# Reading a minibinder interface on a gamma-glutamylcyclotransferase

The starting design is a 63-residue minibinder with three helices and a short C-terminal tail. It sits against a glutathione-specific gamma-glutamylcyclotransferase from Alphaproteobacteria.

Target sequence: MEPTIDIPNGLRSVPWSDGRRRAHLEATIAQAPDPDAIWVFGYGSLIWDPRFEPLETRFATLDVHRRSFCFWTTMGRGTPEKPGLGLGVVPSDGPVEGLAYRLDPKGLNDVLEALWLREMRAGVYHAEWKRIRTSEGCIHAIVYVANNDHPNFAGDLPLEEQARIIARAKGAMGWSYEYLGRLVKGFKQYGINDTYHEELYKRIMEIISVRQ

Starting binder sequence: MKKEAVKKLRKPFKKQAKAVRDYLKKKGSELLKNEDVQSLFSLADNIDDISDEKILIYFSPPG

Computed backbone of the complex, before any changes:
């Protein structure tokens, strides 16, 4: 009998080699619209846990996208047997509210290497320069957008199905719903609007309470 | 608490990487030659040499 890890699913979890990751980082930075001002847009875990000290932080809005739990995860907040869902942004009418972080030129390479290791680990995103509206004008920022050609891409699952998957999945980093809980807390803290994900979290908590 | 959680990440990662390796070998898959797959195996083989700090970054939830 085959192992519980489907080979397509196993490959979805395979990280990029160091060489591939670094080449991709270098190519992305080479395309920066303003090489003296590197910004990154946070729409998910980067909101509450960026793991660097930004030079500047702004409330920010990404147009023509929506936030979506749109890819399968099988290690941190899920397993191959009970996968979770990971967050991305996909094309849509928009917008996505989040935070824009200006990276400090001191230590820039270390921060970028850590970001690529974290965000581009298995290529579930594209790293794209996008125009971002901020409280102090428009900037260009790196946005990690969902790669809908990736084997782990789950597509546009209905809210109830997302809720059931996220409610039941647990991995080495904890429950899948803990990510969303911290995200919703971050929305409250920064005044970020996302009615869909607040409703998703509420539905998940209802599912969990019935099972107890 | 953070240190203890990070130490626990190495074992599941090694287990998953071993499962992928065993499956591909059993199938005789050409994916064994794939650069990313080989990098996964190398990372898993050396994961006990990687600092807790780097492991935490590696497994940080994205977005």
């Amino acid at each position: 009998m085959e192992p519980t890890i489907d080979i397509p699913n196993g490959l979805r979890s395979v990280p990029w080699s160091d060489g591939r990751r670094r080449a991709h980082l270098e190519a992305t930075i080479a395309q920066a619209p303003d090489p003296d001002a590197i910004w990154v847009f946070g729409y998910g875990s980067l909101i509450w846990d960026p793991r660097f000290e930004p030079l500047e932080t702004r409330f920010a809005t990404l147009d023509v996208h929506r936030r979506s739990f749109c890819f399968w995860t099988t290690m941190g907040r899920g397993t191959p047997e009970k996968p979770g869902l990971g967050l991305g942004v996909v094309p849509s009418d928009g917008p996505v509210e989040g935070l824009a972080y200006r990276l400090d030129p001191k230590g820039l390479n270390d921060v970028l290497e850590a970001l690529w290791l974290r965000e581009m680990r298995a290529g579930v995103y594209h790293a794209e320069w996008k125009r971002i509206r901020t409280s102090e004008g428009c900037i260009h920022a790196i946005v990690y957008v969902a790669n809908n050609d990736h084997p782990n891409f789950a597509g546009d699952l209905p809210l109830e199905e997302q809720a059931r998957i996220i409610a039941r999945a647990k991995g080495a980093m904890g429950w899948s719903y803990e990510y969303l809980g911290r995200l919703v807390k971050g929305f409250k803290q920064y005044g970020i609007n996302d009615t869909y994900h607040e409703e998703l979290y509420k539905r998940i908590m209802e599912i969990i309470s019935v099972r107890q | 608490m953070k240190k203890e959680a990070v130490k626990k990440l190495r074992k599941p990662f090694k287990k998953q990487a071993k499962a992928v390796r065993d499956y591909l070998k059993k199938k005789g898959s050409e994916l064994l030659k794939n650069e990313d797959v080989q990098s996964l195996f190398s990372l898993a083989d050396n994961i006990d040499d990687i600092s807790d700090e780097k492991i935490l970054i590696y497994f940080s939830p994205p977005g």

Helix 1 lies against the target's I7, M75, A172 and M173. Helix 2 follows the target loop from V14 to S17, and helix 3 leans on the target's L117, R118 and R121. The tail ends in G63, whose backbone hydrogen-bonds to the target's Y43, G44 and S45.

All structures and binding outcomes here come from computed predictions of the interface, not from experiments. Each variant is compared with the baseline, the best design up to that point. Substitutions always refer to binder residues.

## The helices and the target's N-terminal loop

The first variant combines K25→E in helix 1 with Y58→F in helix 3. Predicted affinity is essentially unchanged, so the baseline stays. Position 25 makes no lasting contact with either side chain. Y58 rests on the target's P15, L117 and R121, whereas F58 touches only R121 and adds a backbone hydrogen bond to it, perhaps an even trade.

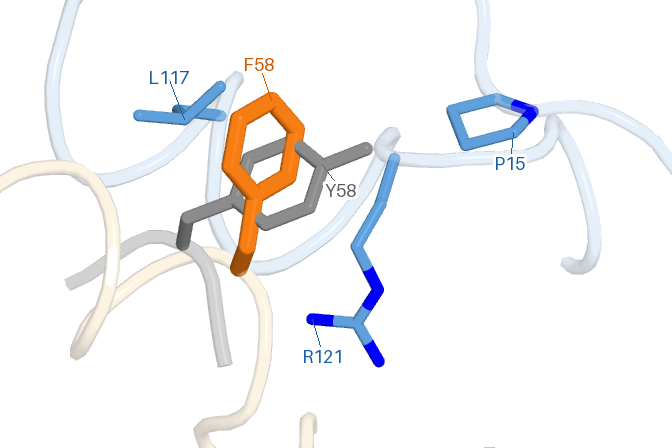
Y58→F beside the target's P15, L117 and R121, with the old side chain in gray, the new one in orange and target residues in blue. These views use one predicted model apiece and draw its polar contacts as dashes; a bond that most other predictions lack is treated as absent in the text.

With L9→K and V20→H, both in helix 1, the design is expected to be a much weaker binder, and the pair is dropped. L9 had nestled against the target's A172 and M173, while V20 only grazed the target's I5. The variant cannot be placed reliably, so its contacts are unknown. A charge on that nonpolar patch is a plausible cause, though histidine may contribute.

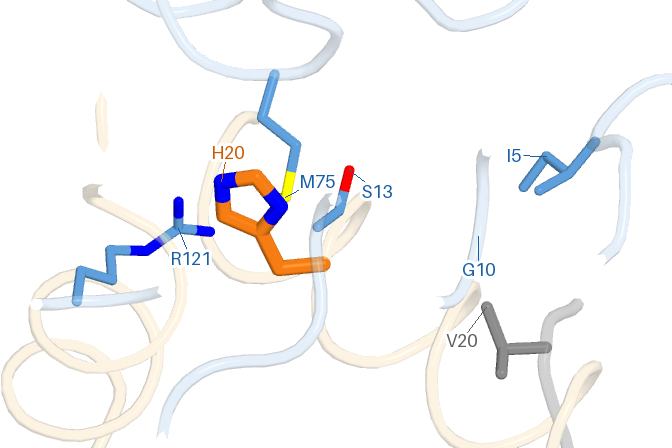
V20→H, overlaid on the baseline pose, near the target's I5, G10 and S13.

Next come Q16→E in helix 1 and L40→Q in helix 2. The calculation strongly disfavors them, and neither is kept. Q16 had touched the target's M75, and L40 had covered its V14 and P15. Again no dependable pose emerges. Glutamine brings a polar amide to a hydrophobic contact, but the added charge at 16 cannot yet be ruled out.

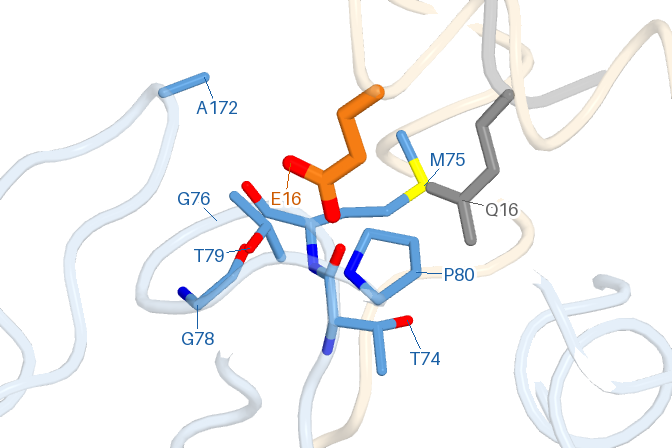
Q16→E, overlaid on the baseline pose, near the target's T74, M75 and G76.

## Helices 1 and 3 around the target's M75 and L117

A variant carrying K8→Q, Q16→E and K54→Y is expected to be a stronger binder and becomes the baseline. Position 8 has no stable contact before or after. E16 still touches the target's M75, which shifts suspicion for the previous result toward L40→Q. In helix 3, Y54 keeps the lysine's contact with the target's L117 and adds a hydrogen bond to its D18. A ring with a hydroxyl suits such mixed surroundings, although its share of the gain is not isolated.

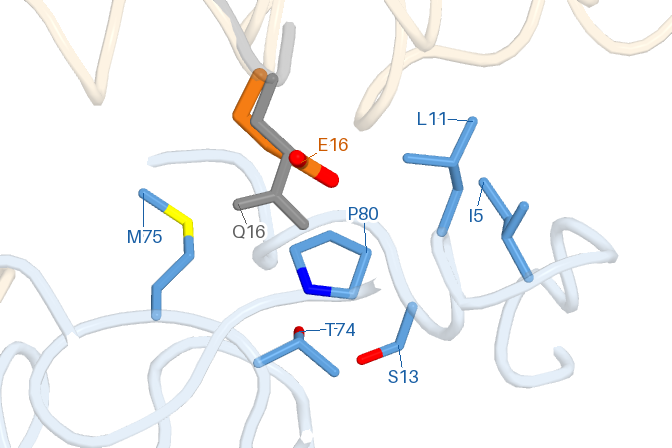
Q16→E among the target's S13, T74, M75 and P80.

When P12→D is paired with Y58→F, predicted affinity increases, and both are carried forward. In helix 1, position 12 shifts from the target's A172 to its M75. F58 retains the tyrosine's contacts with the target's P15 and R121 and also reaches L117. Elsewhere, the binder's Q8, F13 and V20 gain contacts, while M1 and L56 lose theirs and Y54 gives up its hydrogen bond. Since Y58→F brought no predicted gain earlier, removing a helix-straining proline may matter more, but the background has also changed.

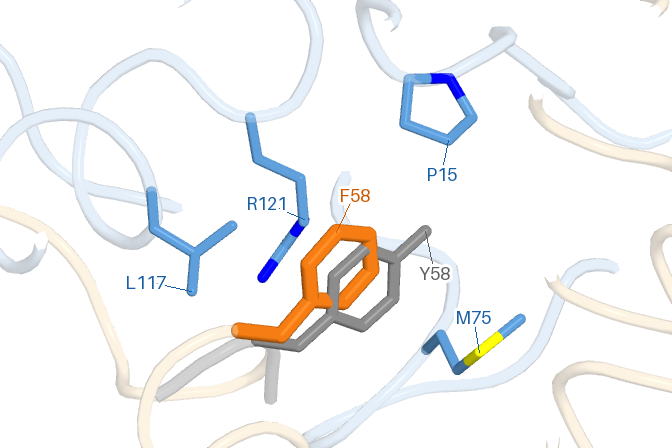
Y58→F with the target's P15, M75, L117 and R121.

The predicted effect of L9→F with Y54→Q is negative, and the baseline stands. F9 extends beyond the target's A172 and M173 to its M75 and G76. Q54, however, lets go of the target's L117, and the binder's I57 and F58 slip off L117 and P15, respectively. Wider contact at position 9 may fail to offset a looser helix 3.

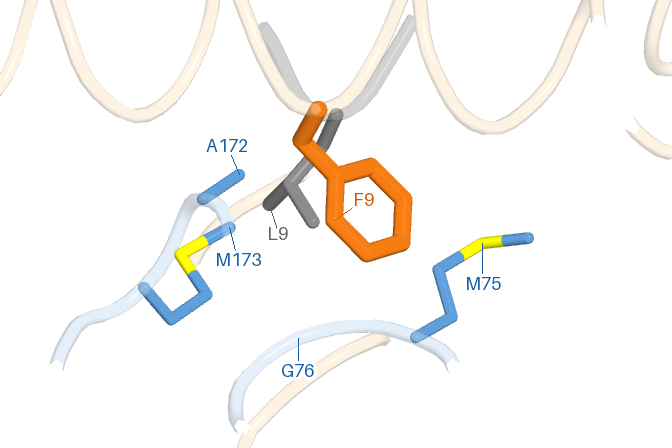
L9→F against the target's M75, G76, A172 and M173.

A5→I in helix 1 and F41→I in helix 2 leave predicted affinity about where it was and are not adopted. Like the alanine, the binder's I5 only brushes the target's A172 and M173, and position 41 has no persistent contact either way. The binder's D12 and F13 lose touch with the target's M75 at no evident cost.

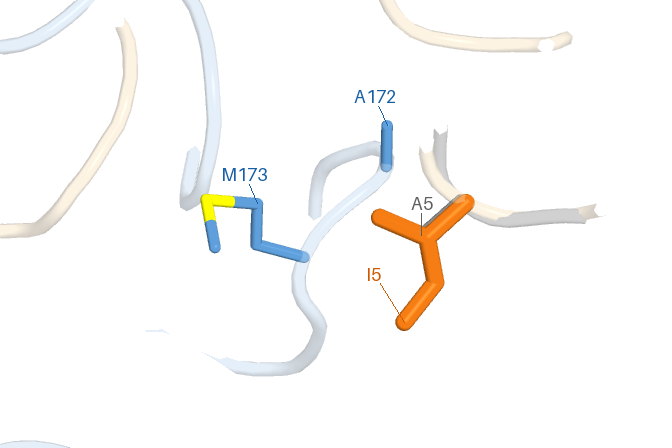
A5→I near the target's A172 and M173.

## Helix 2 and the C-terminal end

Two helix 2 substitutions, L40→M and D45→E, are favored by the calculation and give a new baseline. M40 covers the target's V14 and P15 just as leucine did, and neither acid at 45 holds a target contact. The contacts therefore do not explain the gain. Methionine might fit more flexibly, or glutamate might stabilize the helix.

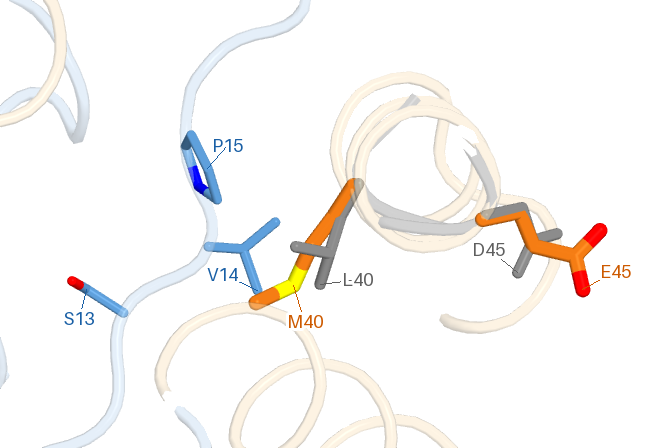
L40→M and D45→E, with the target's S13, V14 and P15.

For M40→I, I57→Y and F58→Q together, predicted affinity decreases sharply, so all are set aside. I40 adds the target's L11 to V14 and P15, and Y57 adds the target's R51 and R118 to A114 and L117. Q58 keeps the target's L117 and R121 but loses P15. The binder's F13 also leaves P15, and its E35 loses a hydrogen bond to the target's S17. Uncovering the proline may be costly, and touching more residues at 40 and 57 does not rescue the design.

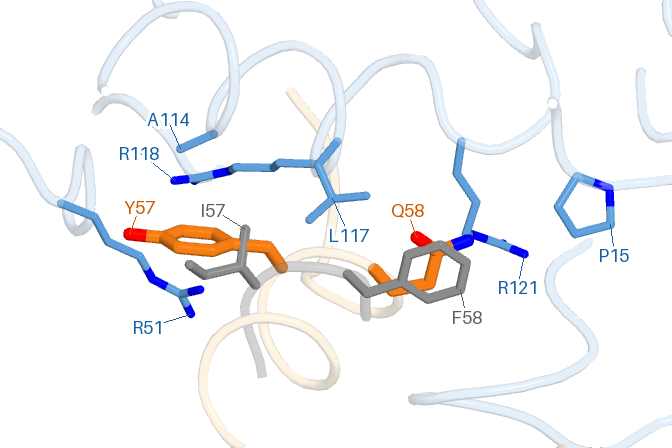
I57→Y and F58→Q among the target's P15, R51, A114, L117, R118 and R121.

D36→Y in helix 2 and G63→Y at the tail's tip are expected to hurt greatly, and the baseline is retained. D36 had touched the target's W16, hydrogen-bonded to its S17 backbone and formed a salt bridge with its R20. G63 had hydrogen-bonded to the target's backbone from Y43 to L46, and to its E119. The variant has no trustworthy placement. Either change could be responsible, since tyrosine cannot form the salt bridge and may be too bulky for the glycine's site.

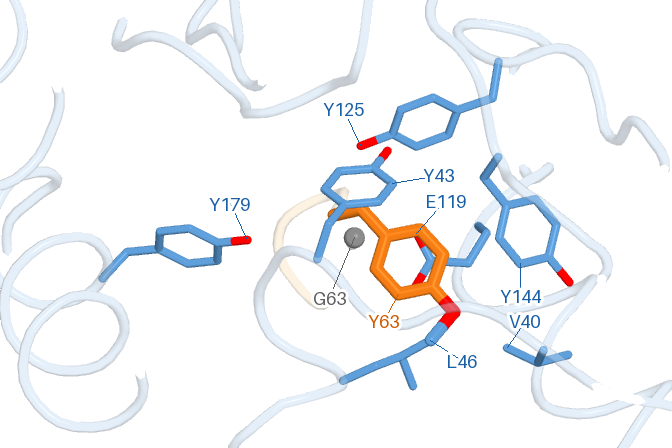
G63→Y among the target's Y43, L46, E119, Y125 and Y179.

The combination of Q8→Y, S39→L and F58→L is expected to be a far weaker binder and is discarded. Positions 8 and 39 keep their respective contacts with the target's A172 and S17. L58 holds the target's L117 and R121 but, like Q58, misses P15, and the binder's V37 loses the target's V14. This suggests that position 58 benefits from an aromatic ring's reach, though the other substitutions may share the blame.

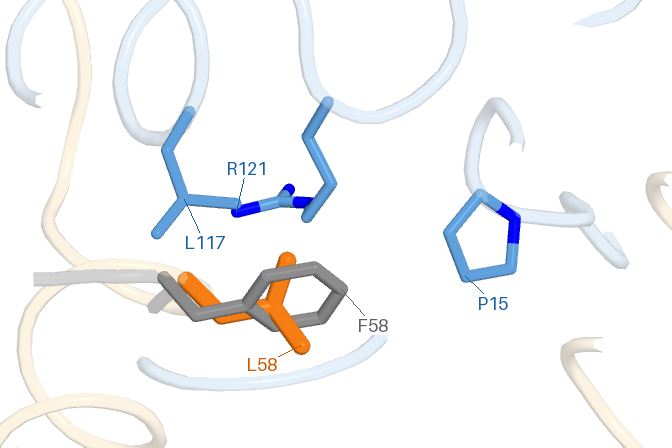
F58→L beside the target's P15, L117 and R121.

## The tail and the target's V14, R20 and M173

L9→Q with the tail substitution S60→E is disfavored by the calculation and goes no further. Q9 keeps the target's A172 but loses M173. E60 still touches the target's R118 and gains a salt bridge with its R51, yet also approaches its negatively charged D49. Repulsion may cancel that benefit, while the polar residue at 9 probably weakens hydrophobic packing.

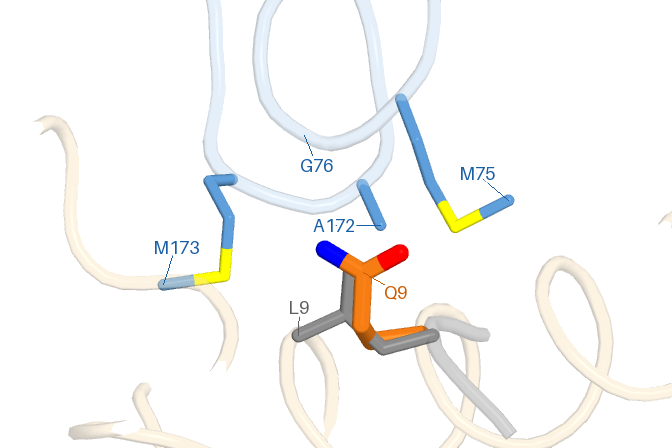
L9→Q near the target's M75, G76, A172 and M173.

With I57→V and P62→Y, the predicted effect is neutral, so the baseline remains. V57 preserves the contacts with the target's A114 and L117. Y62 keeps the target's E119, Y125 and Y179, reaches its F71 and V124, and hydrogen-bonds to its R121. It gives up a backbone hydrogen bond to the target's S45, along with proline's rigidity, which may balance those gains.

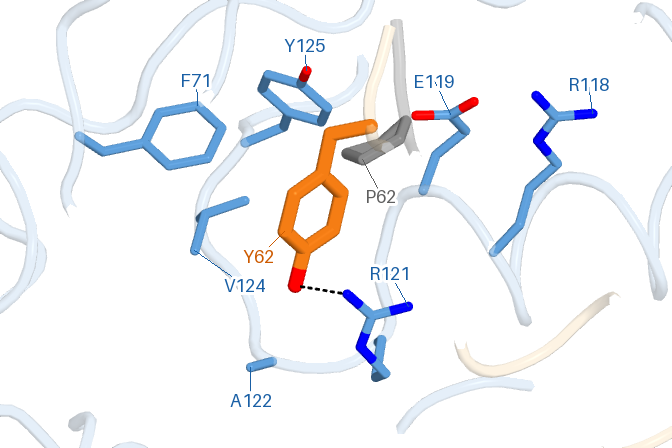
P62→Y among the target's F71, E119, R121, V124 and Y125.

Predicted affinity decreases for L9→N with D36→M, and neither is retained. N9 makes only glancing contact with the target's A172 and M173. M36 touches the target's P3, W16 and R20, but the salt bridge and the hydrogen bond to the S17 backbone are gone. New hydrogen bonds from the binder's Y54 and S60 apparently do not compensate.

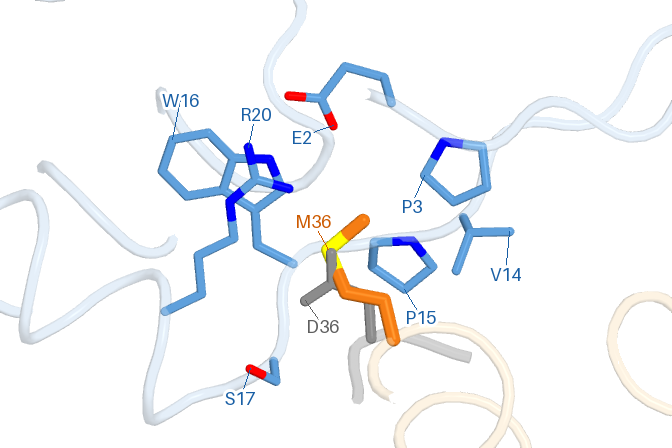
D36→M near the target's P3, W16, S17 and R20.

Combining A5→I with M40→Q has a strongly negative predicted effect, and the baseline holds. A5 had just skimmed the target's A172, while M40 had covered its V14 and P15. The calculation settles on no reliable pose. Because A5→I was tolerated earlier and both variants with Q40 lose their placement, glutamine is the likelier cause.

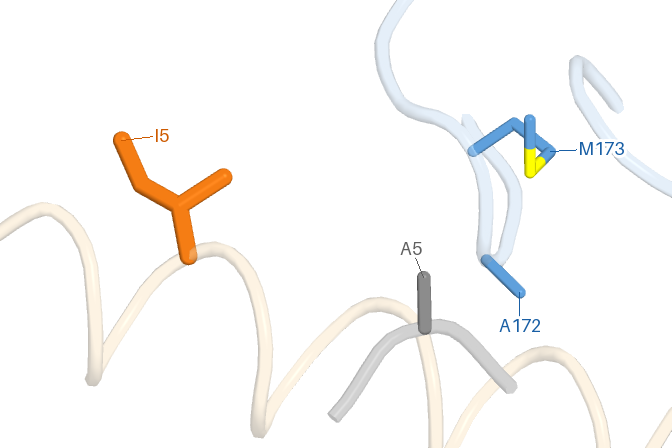
A5→I, overlaid on the baseline pose, near the target's A172 and M173.

## The whole interface

The best design carries K8→Q, P12→D, Q16→E, L40→M, D45→E, K54→Y and Y58→F. It is expected to be a much stronger binder than the starting design, and its interface is predicted with confidence.

Final binder sequence: MKKEAVKQLRKDFKKEAKAVRDYLKKKGSELLKNEDVQSMFSLAENIDDISDEYILIFFSPPG

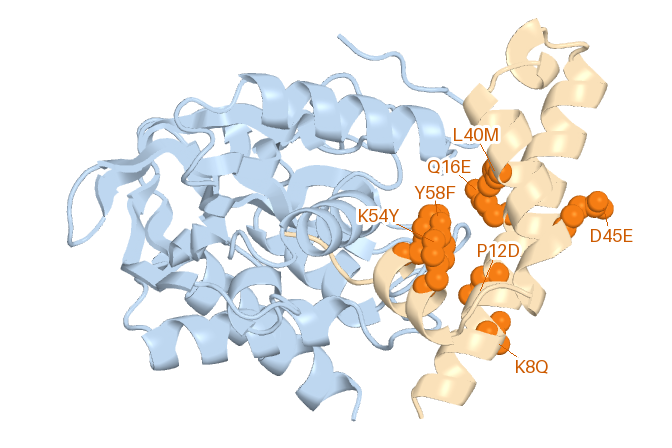
The final complex, with the target in pale blue, the binder in pale orange and the side chains that differ from the start as orange spheres.

Because substitutions always came in groups, the preferences at single positions are inferences. The predictions favor hydrophobic side chains on the target's nonpolar patches: leucine at binder position 9 against A172 and M173, and methionine or leucine at 40 against V14 and P15. On helix 3, they favor tyrosine at 54 and isoleucine or valine at 57 beside the target's L117, with an aromatic ring at 58 spanning its P15, L117 and R121.

For polar contacts, the predictions favor keeping the binder's D36 paired with the target's R20 and S17, and its G63 against the target's backbone from Y43 to L46. Acidic residues are accepted at binder positions 12 and 16, and position 62 has room for tyrosine without a predicted gain. The calculation disfavors variants with polar residues at 9 or 40, a nonaromatic residue at 58, an uncharged replacement at 36 or a bulky one at 63.